Tuning a nanobody against a DUF4399 domain-containing protein

The target, a DUF4399 domain-containing protein: MLKATILTASLSAFALPAFADNHDHGDQMAMRTPAPEGAEVYLISPADGATVSNPMTFRFGARGIGIAPAGIDASDTGHHHLLINVDPEEVDFSQSLPSDDRHRHFGGGQTEATLELPAGTHTFMLVMGDHFHIPHDPPIMSQPITVTVE

The starting nanobody: EVQLVESGGGLVQPGGSLTLSCAASGFIFSARAMAWYRQAPGKKRELVAGISGSTRTRYMDSVKGRFTISRDNAKNSVYLQMNSLRAEDTAVYYCATDRDDPNDPDTWWERVLWGQGTLVTVSS

Predicted starting complex, target first:
Amino acid sequence: MLKATILTASLSAFALPAFADNHDHGDQMAMRTPAPEGAEVYLISPADGATVSNPMTFRFGARGIGIAPAGIDASDTGHHHLLINVDPEEVDFSQSLPSDDRHRHFGGGQTEATLELPAGTHTFMLVMGDHFHIPHDPPIMSQPITVTVE
Amino acid sequence: EVQLVESGGGLVQPGGSLTLSCAASGFIFSARAMAWYRQAPGKKRELVAGISGSTRTRYMDSVKGRFTISRDNAKNSVYLQMNSLRAEDTAVYYCATDRDDPNDPDTWWERVLWGQGTLVTVSS
Repeated sequence: MLKATILTASLSAFALPAFADNHDHGDQMAMRTPAPEGAEVYLISPADGATVSNPMTFRFGARGIGIAPAGIDASDTGHHHLLINVDPEEVDFSQSLPSDDRHRHFGGGQTEATLELPAGTHTFMLVMGDHFHIPHDPPIMSQPITVTVE
Repeated sequence: EVQLVESGGGLVQPGGSLTLSCAASGFIFSARAMAWYRQAPGKKRELVAGISGSTRTRYMDSVKGRFTISRDNAKNSVYLQMNSLRAEDTAVYYCATDRDDPNDPDTWWERVLWGQGTLVTVSS
């Protein structure tokens, strides 16, 4: 009955109210940032079905959303994450995306990257992440592409 | 150069409380978003709570209403107040921030800097 109100942070709210606005709903926010209406992310290159050699260069696009570095809490912004050989069904959209060989963060706000990958067929997909590397709600994701590396 | 040192972990009974602290050095703290992550044995490391330089906060759903993240820019410190602790909160807790090296391109794939962690055990 009164469980949620008792979970108010006892005294830990020591200095938090200074910058909250009315749209933040007090001392708690949902984990995920709302996606701007019409936001899109896409790979400009390489093209789906391309054959490339190392080192290979990716170019990232965005529409309807601004690019900001990780850690910058600005409305309607994010930064690119490149998912390599990741099935979309594997992604936990309620959490910060991993940072590893299959989940590359471009937290400086870069829109190009040059990588070396093993020879063979790879899949690539972009996901926008907010300032904590959490995908927006709904997720802003590209179509997966398949690229062959020689 | 960048240093994050967590403290405040320990053994606590279910329903209890702990305050975690993280002392930071080697970067301009007040502008930087800070976060707490946790990792239980055999589980993936997960974001628990984050706080931006403008002090906007984020929480994973399972801790919302129980945990509060805060920062003290004068002390270069970030805190996690944990209330109503449950057995599933048992984990090593890590203070974290993003790497801030303009000469280190993201092709090195090291994005998040971690402290050494502090163990929280919730057990009856």

The site combines target loops around Met29, Asp73, Ser96 and Phe132 with strands around Arg104 and Leu115. The nanobody's CDR1, CDR2 and framework meet the loops, while CDR3 also reaches the strands. Numbering runs sequentially along each chain, without an antibody scheme. All structures and binding effects here are computed, not measured, and may be mistaken.

Problem: CDR3's Trp109 rests against target Arg104, Phe106 and Leu115. What does Trp109Glu do?

Solution: It is expected to reduce affinity. The variant finds no reliable binding position, perhaps because the starting design depends on that large ring.

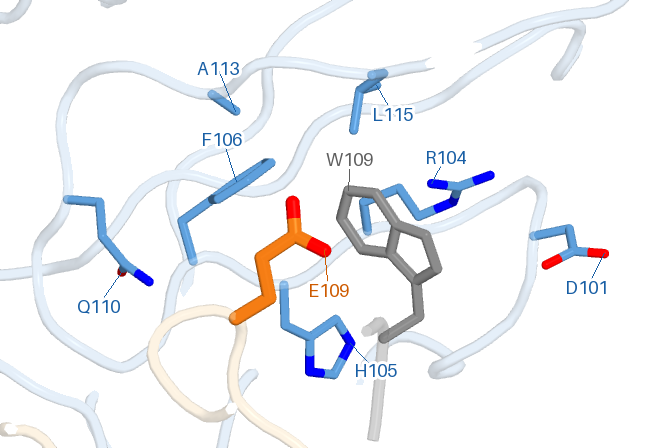
Trp109Glu overlaid on the earlier pose near target Arg104, Phe106 and Leu115, with the old side chain gray, the new orange and the target blue. Each close-up shows one of several predicted models, with close polar atoms joined by dashes; the discussion ignores those that don't recur across predictions.

Problem: CDR2's Arg58 forms a salt bridge with target Asp130, hydrogen-bonds to Thr33 and Met31's backbone, and touches Met29, Met31 and Phe132. Binder Tyr59 and Arg111 meet target Gln28 and Ser99, respectively. How does Arg58Tyr/Tyr59Phe/Arg111Lys fare?

Solution: The modelled interface deteriorates. No dependable pose emerges, and no single substitution can be blamed.

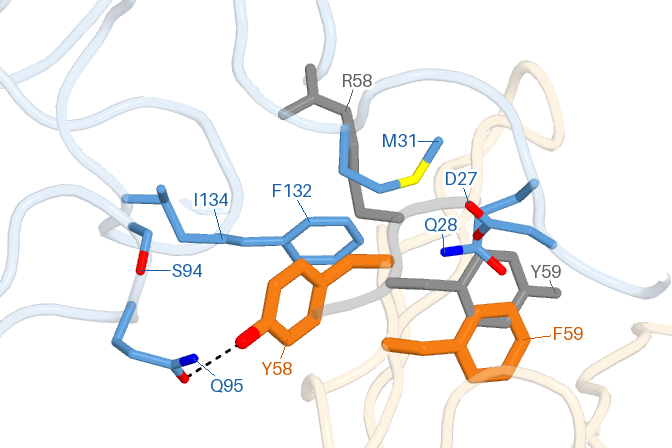
Arg58Tyr and Tyr59Phe near target Gln28, Met31 and Phe132.

Problem: CDR3's Arg111 touches target Ser99. What follows from Arg111Ala?

Solution: This is predicted to diminish binding. The nanobody's placement becomes uncertain, possibly because alanine is too short to reach the target.

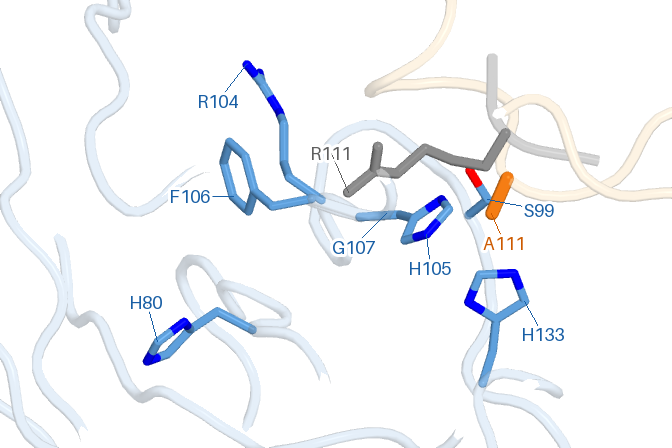
Arg111Ala near target Ser99, His105 and His133.

Problem: What about Arg58Tyr alone, replacing the partner of target Asp130 and Thr33?

Solution: Affinity is expected to fall sharply. No convincing pose forms, and neutral tyrosine cannot supply the salt bridge. Why the triple substitution suffers less is unexplained.

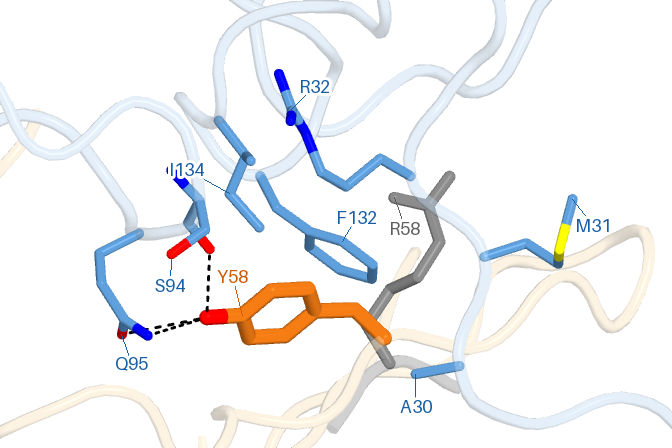
Arg58Tyr near target Met31, Phe132 and Ile134.

Problem: CDR2's Arg56 lies against target Met29 and pairs with Asp73. What does Arg56Gly change?

Solution: Predicted binding stays about level, so the starting design remains the current lead. The pose shifts, glycine only grazes target Asp73, and some neighboring contacts vanish. This salt bridge seems dispensable here.

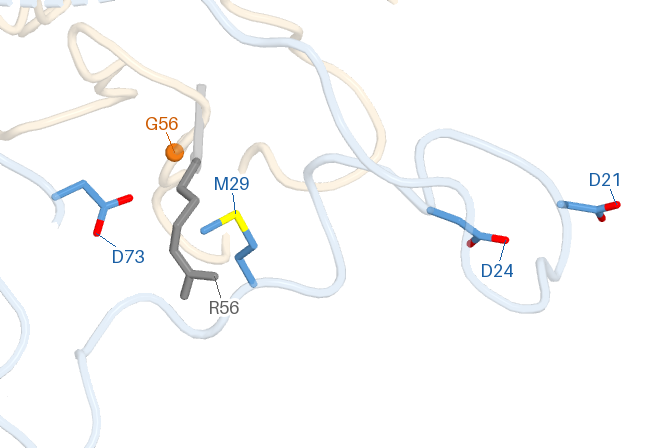
Arg56Gly near target Met29 and Asp73.

Problem: Arg58Asn puts a polar amide where arginine meets target Met31, Thr33 and Asp130. How does the complex respond?

Solution: The substitution is predicted to destabilize it greatly. There is again no trustworthy pose. Asparagine and tyrosine differ in size but both lack positive charge, suggesting that charge matters.

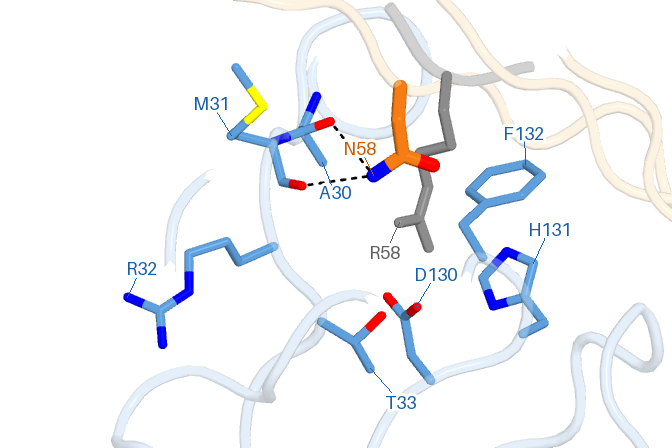
Arg58Asn near target Met31, Thr33 and Asp130.

Problem: What happens when Arg111Trp replaces the arginine beside target Ser99?

Solution: The modelled interface improves, making this the current lead. Trp111 keeps that contact, reaches target His105 and His133, and hydrogen-bonds to His105. Its broad ring probably covers surface that arginine and alanine leave open. As the pose shifts, binder Tyr59 trades target Gln28 for a backbone hydrogen bond with Ala30.

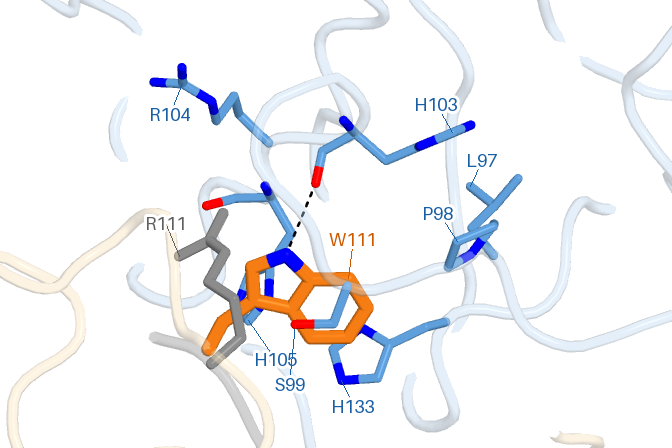
Arg111Trp near target Ser99, His105 and His133.

Problem: CDR1's Ala33 now grazes target Gly71 and Phe132, binder Tyr59 bonds to target Ala30, and binder Trp109 touches target Arg104 and Leu115. What comes of Ala33Ile/Tyr59Phe/Trp109Glu?

Solution: Together they are expected to reduce affinity. Ile33 sits against both of alanine's partners and Glu109 pairs with target Arg104, but Phe59 has no lasting contact. Framework residues Leu47 and Met60 also lose packing as the pose moves, and these losses may outweigh the gains.

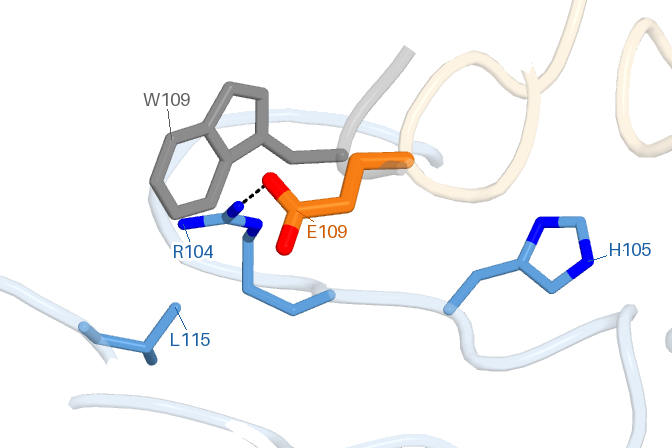
Trp109Glu near target Arg104, His105 and Leu115.

Problem: Binder Arg58 engages target Thr33, Asp130 and Phe132. In CDR3, Trp109 touches target Arg104 and Leu115, while Glu110 skims target Ser99. How does Arg58Lys/Trp109Glu/Glu110Thr perform?

Solution: The set is predicted to boost binding and joins the current lead. Lys58 preserves arginine's contacts, including the salt bridge, and bonds to target Met31's backbone. Glu109 pairs with target Arg104, and Thr110 hydrogen-bonds to the target backbone at His105 and Gly107. In the shifted pose, binder Trp111 loses its histidine packing. Trp109Glu also appears in two rejected variants, so its value may depend on its neighbors, though no substitution's share is isolated.

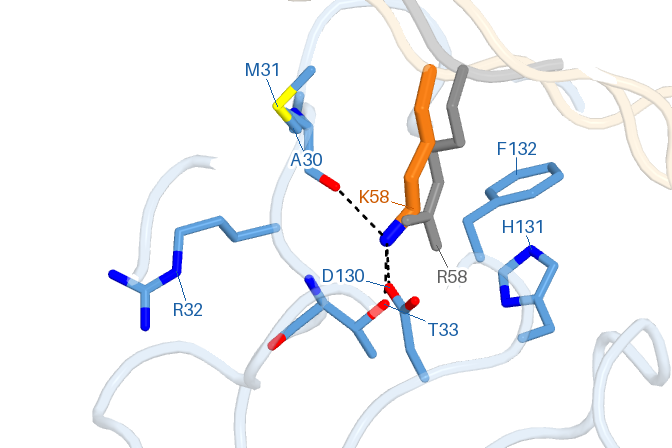
Arg58Lys near target Met31, Thr33, Asp130 and Phe132.

Problem: Binder Ala33 sits against target Gly71 and Phe132. What does Ala33Tyr do?

Solution: It is predicted to destabilize the complex. Tyrosine touches the same residues while the pose moves, so it may add bulk without earning a new interaction.

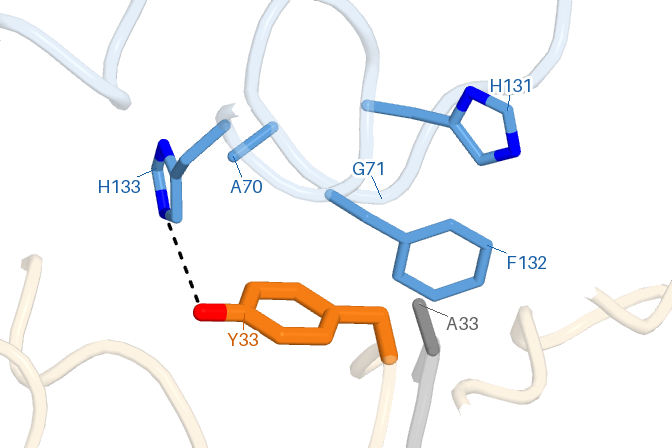
Ala33Tyr near target Gly71, Phe132 and His133.

Problem: In CDR3, Asp98 hydrogen-bonds to target His133, Trp108's backbone bonds to target Gln110, and Val112 touches target Ser99. What is the effect of Asp98Glu/Trp108Ser/Val112Ile?

Solution: The trio is expected to enhance affinity and is carried forward. Glu98 keeps its hydrogen bond and reaches target Ala70, Ser108 keeps the backbone bond and meets target Ala113, and Ile112 contacts target His105 and His133. Slightly larger side chains at 98 and 112 may fill gaps, but the credit belongs to the group.

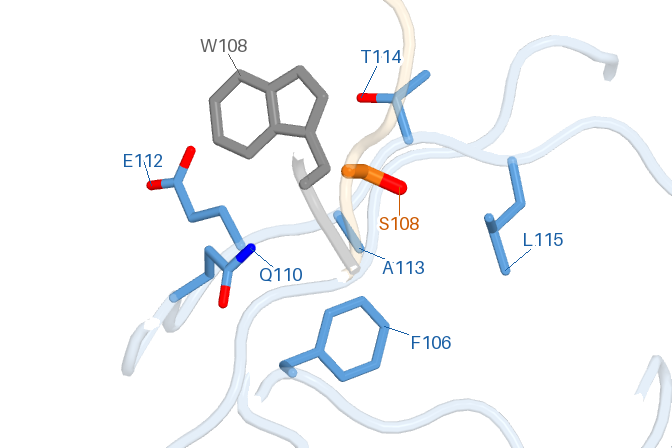
Trp108Ser near target Gln110, Glu112 and Ala113.

Problem: Binder Ala33 still touches target Gly71 and Phe132. How does Ala33Tyr fare in the current lead?

Solution: This time the modelled interface improves, and tyrosine stays. It adds contact with target Ala70 and a hydrogen bond to His133, while the pose shifts and CDR2 rearranges its contacts. The two backgrounds differ only by the preceding CDR3 substitutions, which probably let the ring settle where its hydroxyl finds a partner.

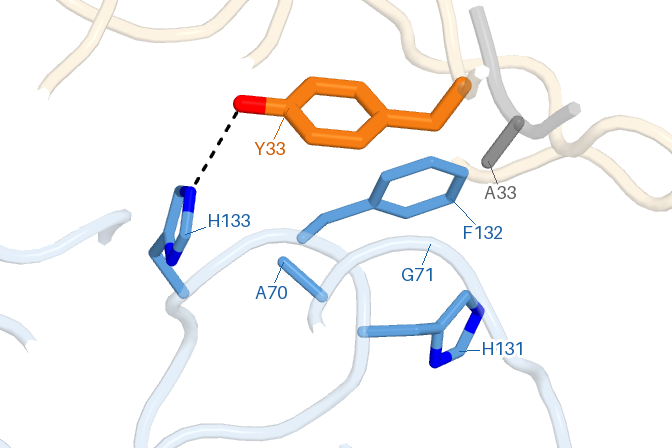
Ala33Tyr near target Ala70, Gly71, Phe132 and His133.

Problem: Binder Arg56 pairs with target Asp73. In CDR3, Glu98 touches target Ala70 and bonds to His105 and His133, while the binder's Ser108 meets target Ala113 and Thr114. What does Arg56Tyr/Glu98Gln/Ser108Asp bring?

Solution: It is predicted to diminish binding severely. The salt bridge at 56 disappears, Gln98 loses the histidine bonds, and Asp108 only brushes the target, perhaps repelled by its Glu112. The pose shifts, and binder Tyr33 also releases target His133. Since Arg56Gly is tolerated in the starting design, the CDR3 substitutions are plausible but unproven culprits.

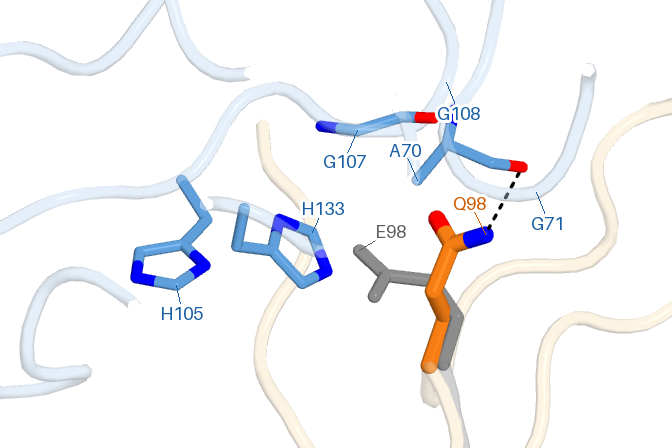
Glu98Gln near target Ala70, His105 and His133.

Problem: CDR2's Gly53 has no persistent target contact. What happens with Gly53Ile?

Solution: The substitution is predicted to stabilize the complex and is kept. Ile53 touches target Ile72 and forms a backbone hydrogen bond with Gly71, while binder Ser52 and Ser54 gain bonds to target Asp73. Replacing flexible glycine may steady the loop as well as add hydrophobic contact.

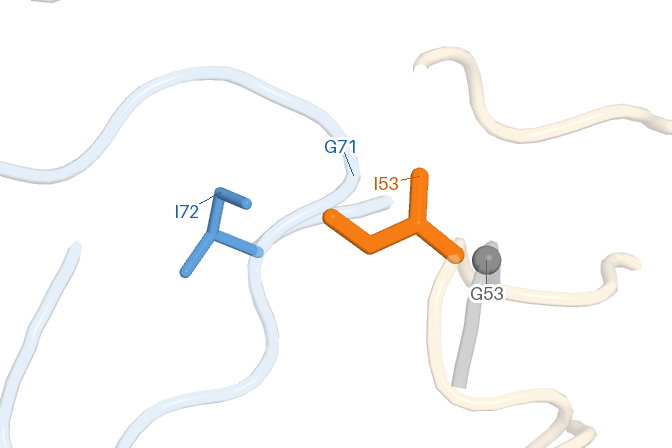
Gly53Ile near target Gly71 and Ile72.

Problem: CDR3's Asp106 has no regular partner on the target. What does Asp106Pro do?

Solution: Expected affinity is essentially unchanged, and the current lead stands. Proline just skims target Gln110, and framework Arg38 loses its salt bridge to target Asp27. Position 106 seems peripheral.

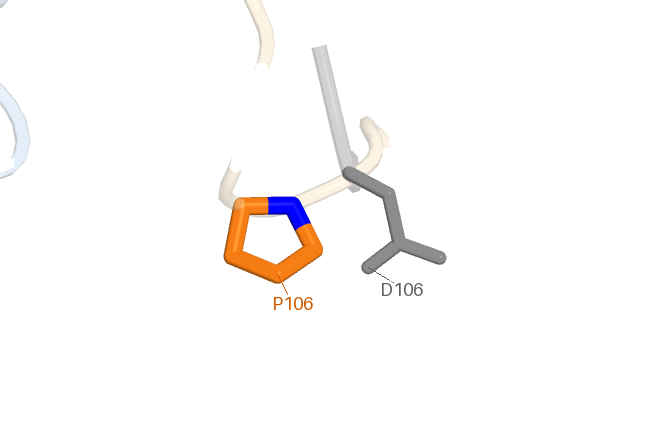
Asp106Pro, with no target residue close enough to draw.

The best design carries Ala33Tyr/Gly53Ile/Arg58Lys/Asp98Glu/Trp108Ser/Trp109Glu/Glu110Thr/Arg111Trp/Val112Ile. It is predicted to bind far better than the start, with a confidently modelled interface.

Its sequence: EVQLVESGGGLVQPGGSLTLSCAASGFIFSARYMAWYRQAPGKKRELVAGISISTRTKYMDSVKGRFTISRDNAKNSVYLQMNSLRAEDTAVYYCATERDDPNDPDTSETWILWGQGTLVTVSS

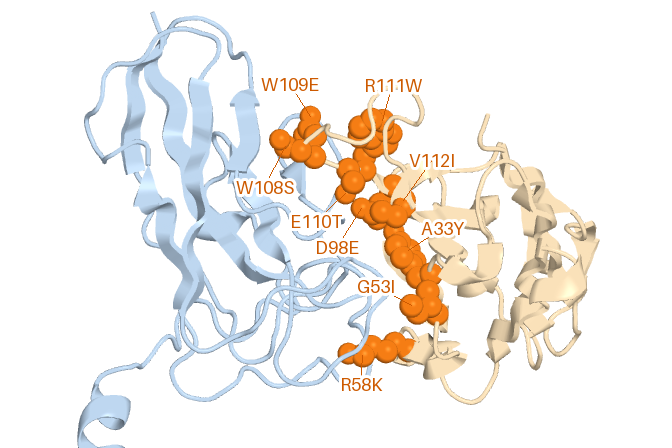
The final complex, with the target pale blue, the binder pale orange and substituted side chains as orange spheres.

The predictions favor a long, positive side chain at binder position 58, facing target Asp130, and isoleucine at 53 against target Ile72. They favor glutamate at 98 beside target His105 and His133, and tyrosine at 33 once CDR3 accommodates it. The binder's Ser108, Glu109, Thr110 and Ile112, each adopted within a group, supply backbone hydrogen bonds, packing and a salt bridge to target Arg104. Tryptophan at 111 helps when introduced, although its early contacts do not last. Framework Tyr37 and Leu47 hold the target loop around Ser96.

The predictions argue against neutral residues at 58, alanine at 111, and the combination Arg56Tyr/Glu98Gln/Ser108Asp. They also discourage glutamate at 109 or a bulky residue at 33 without supporting substitutions in CDR3.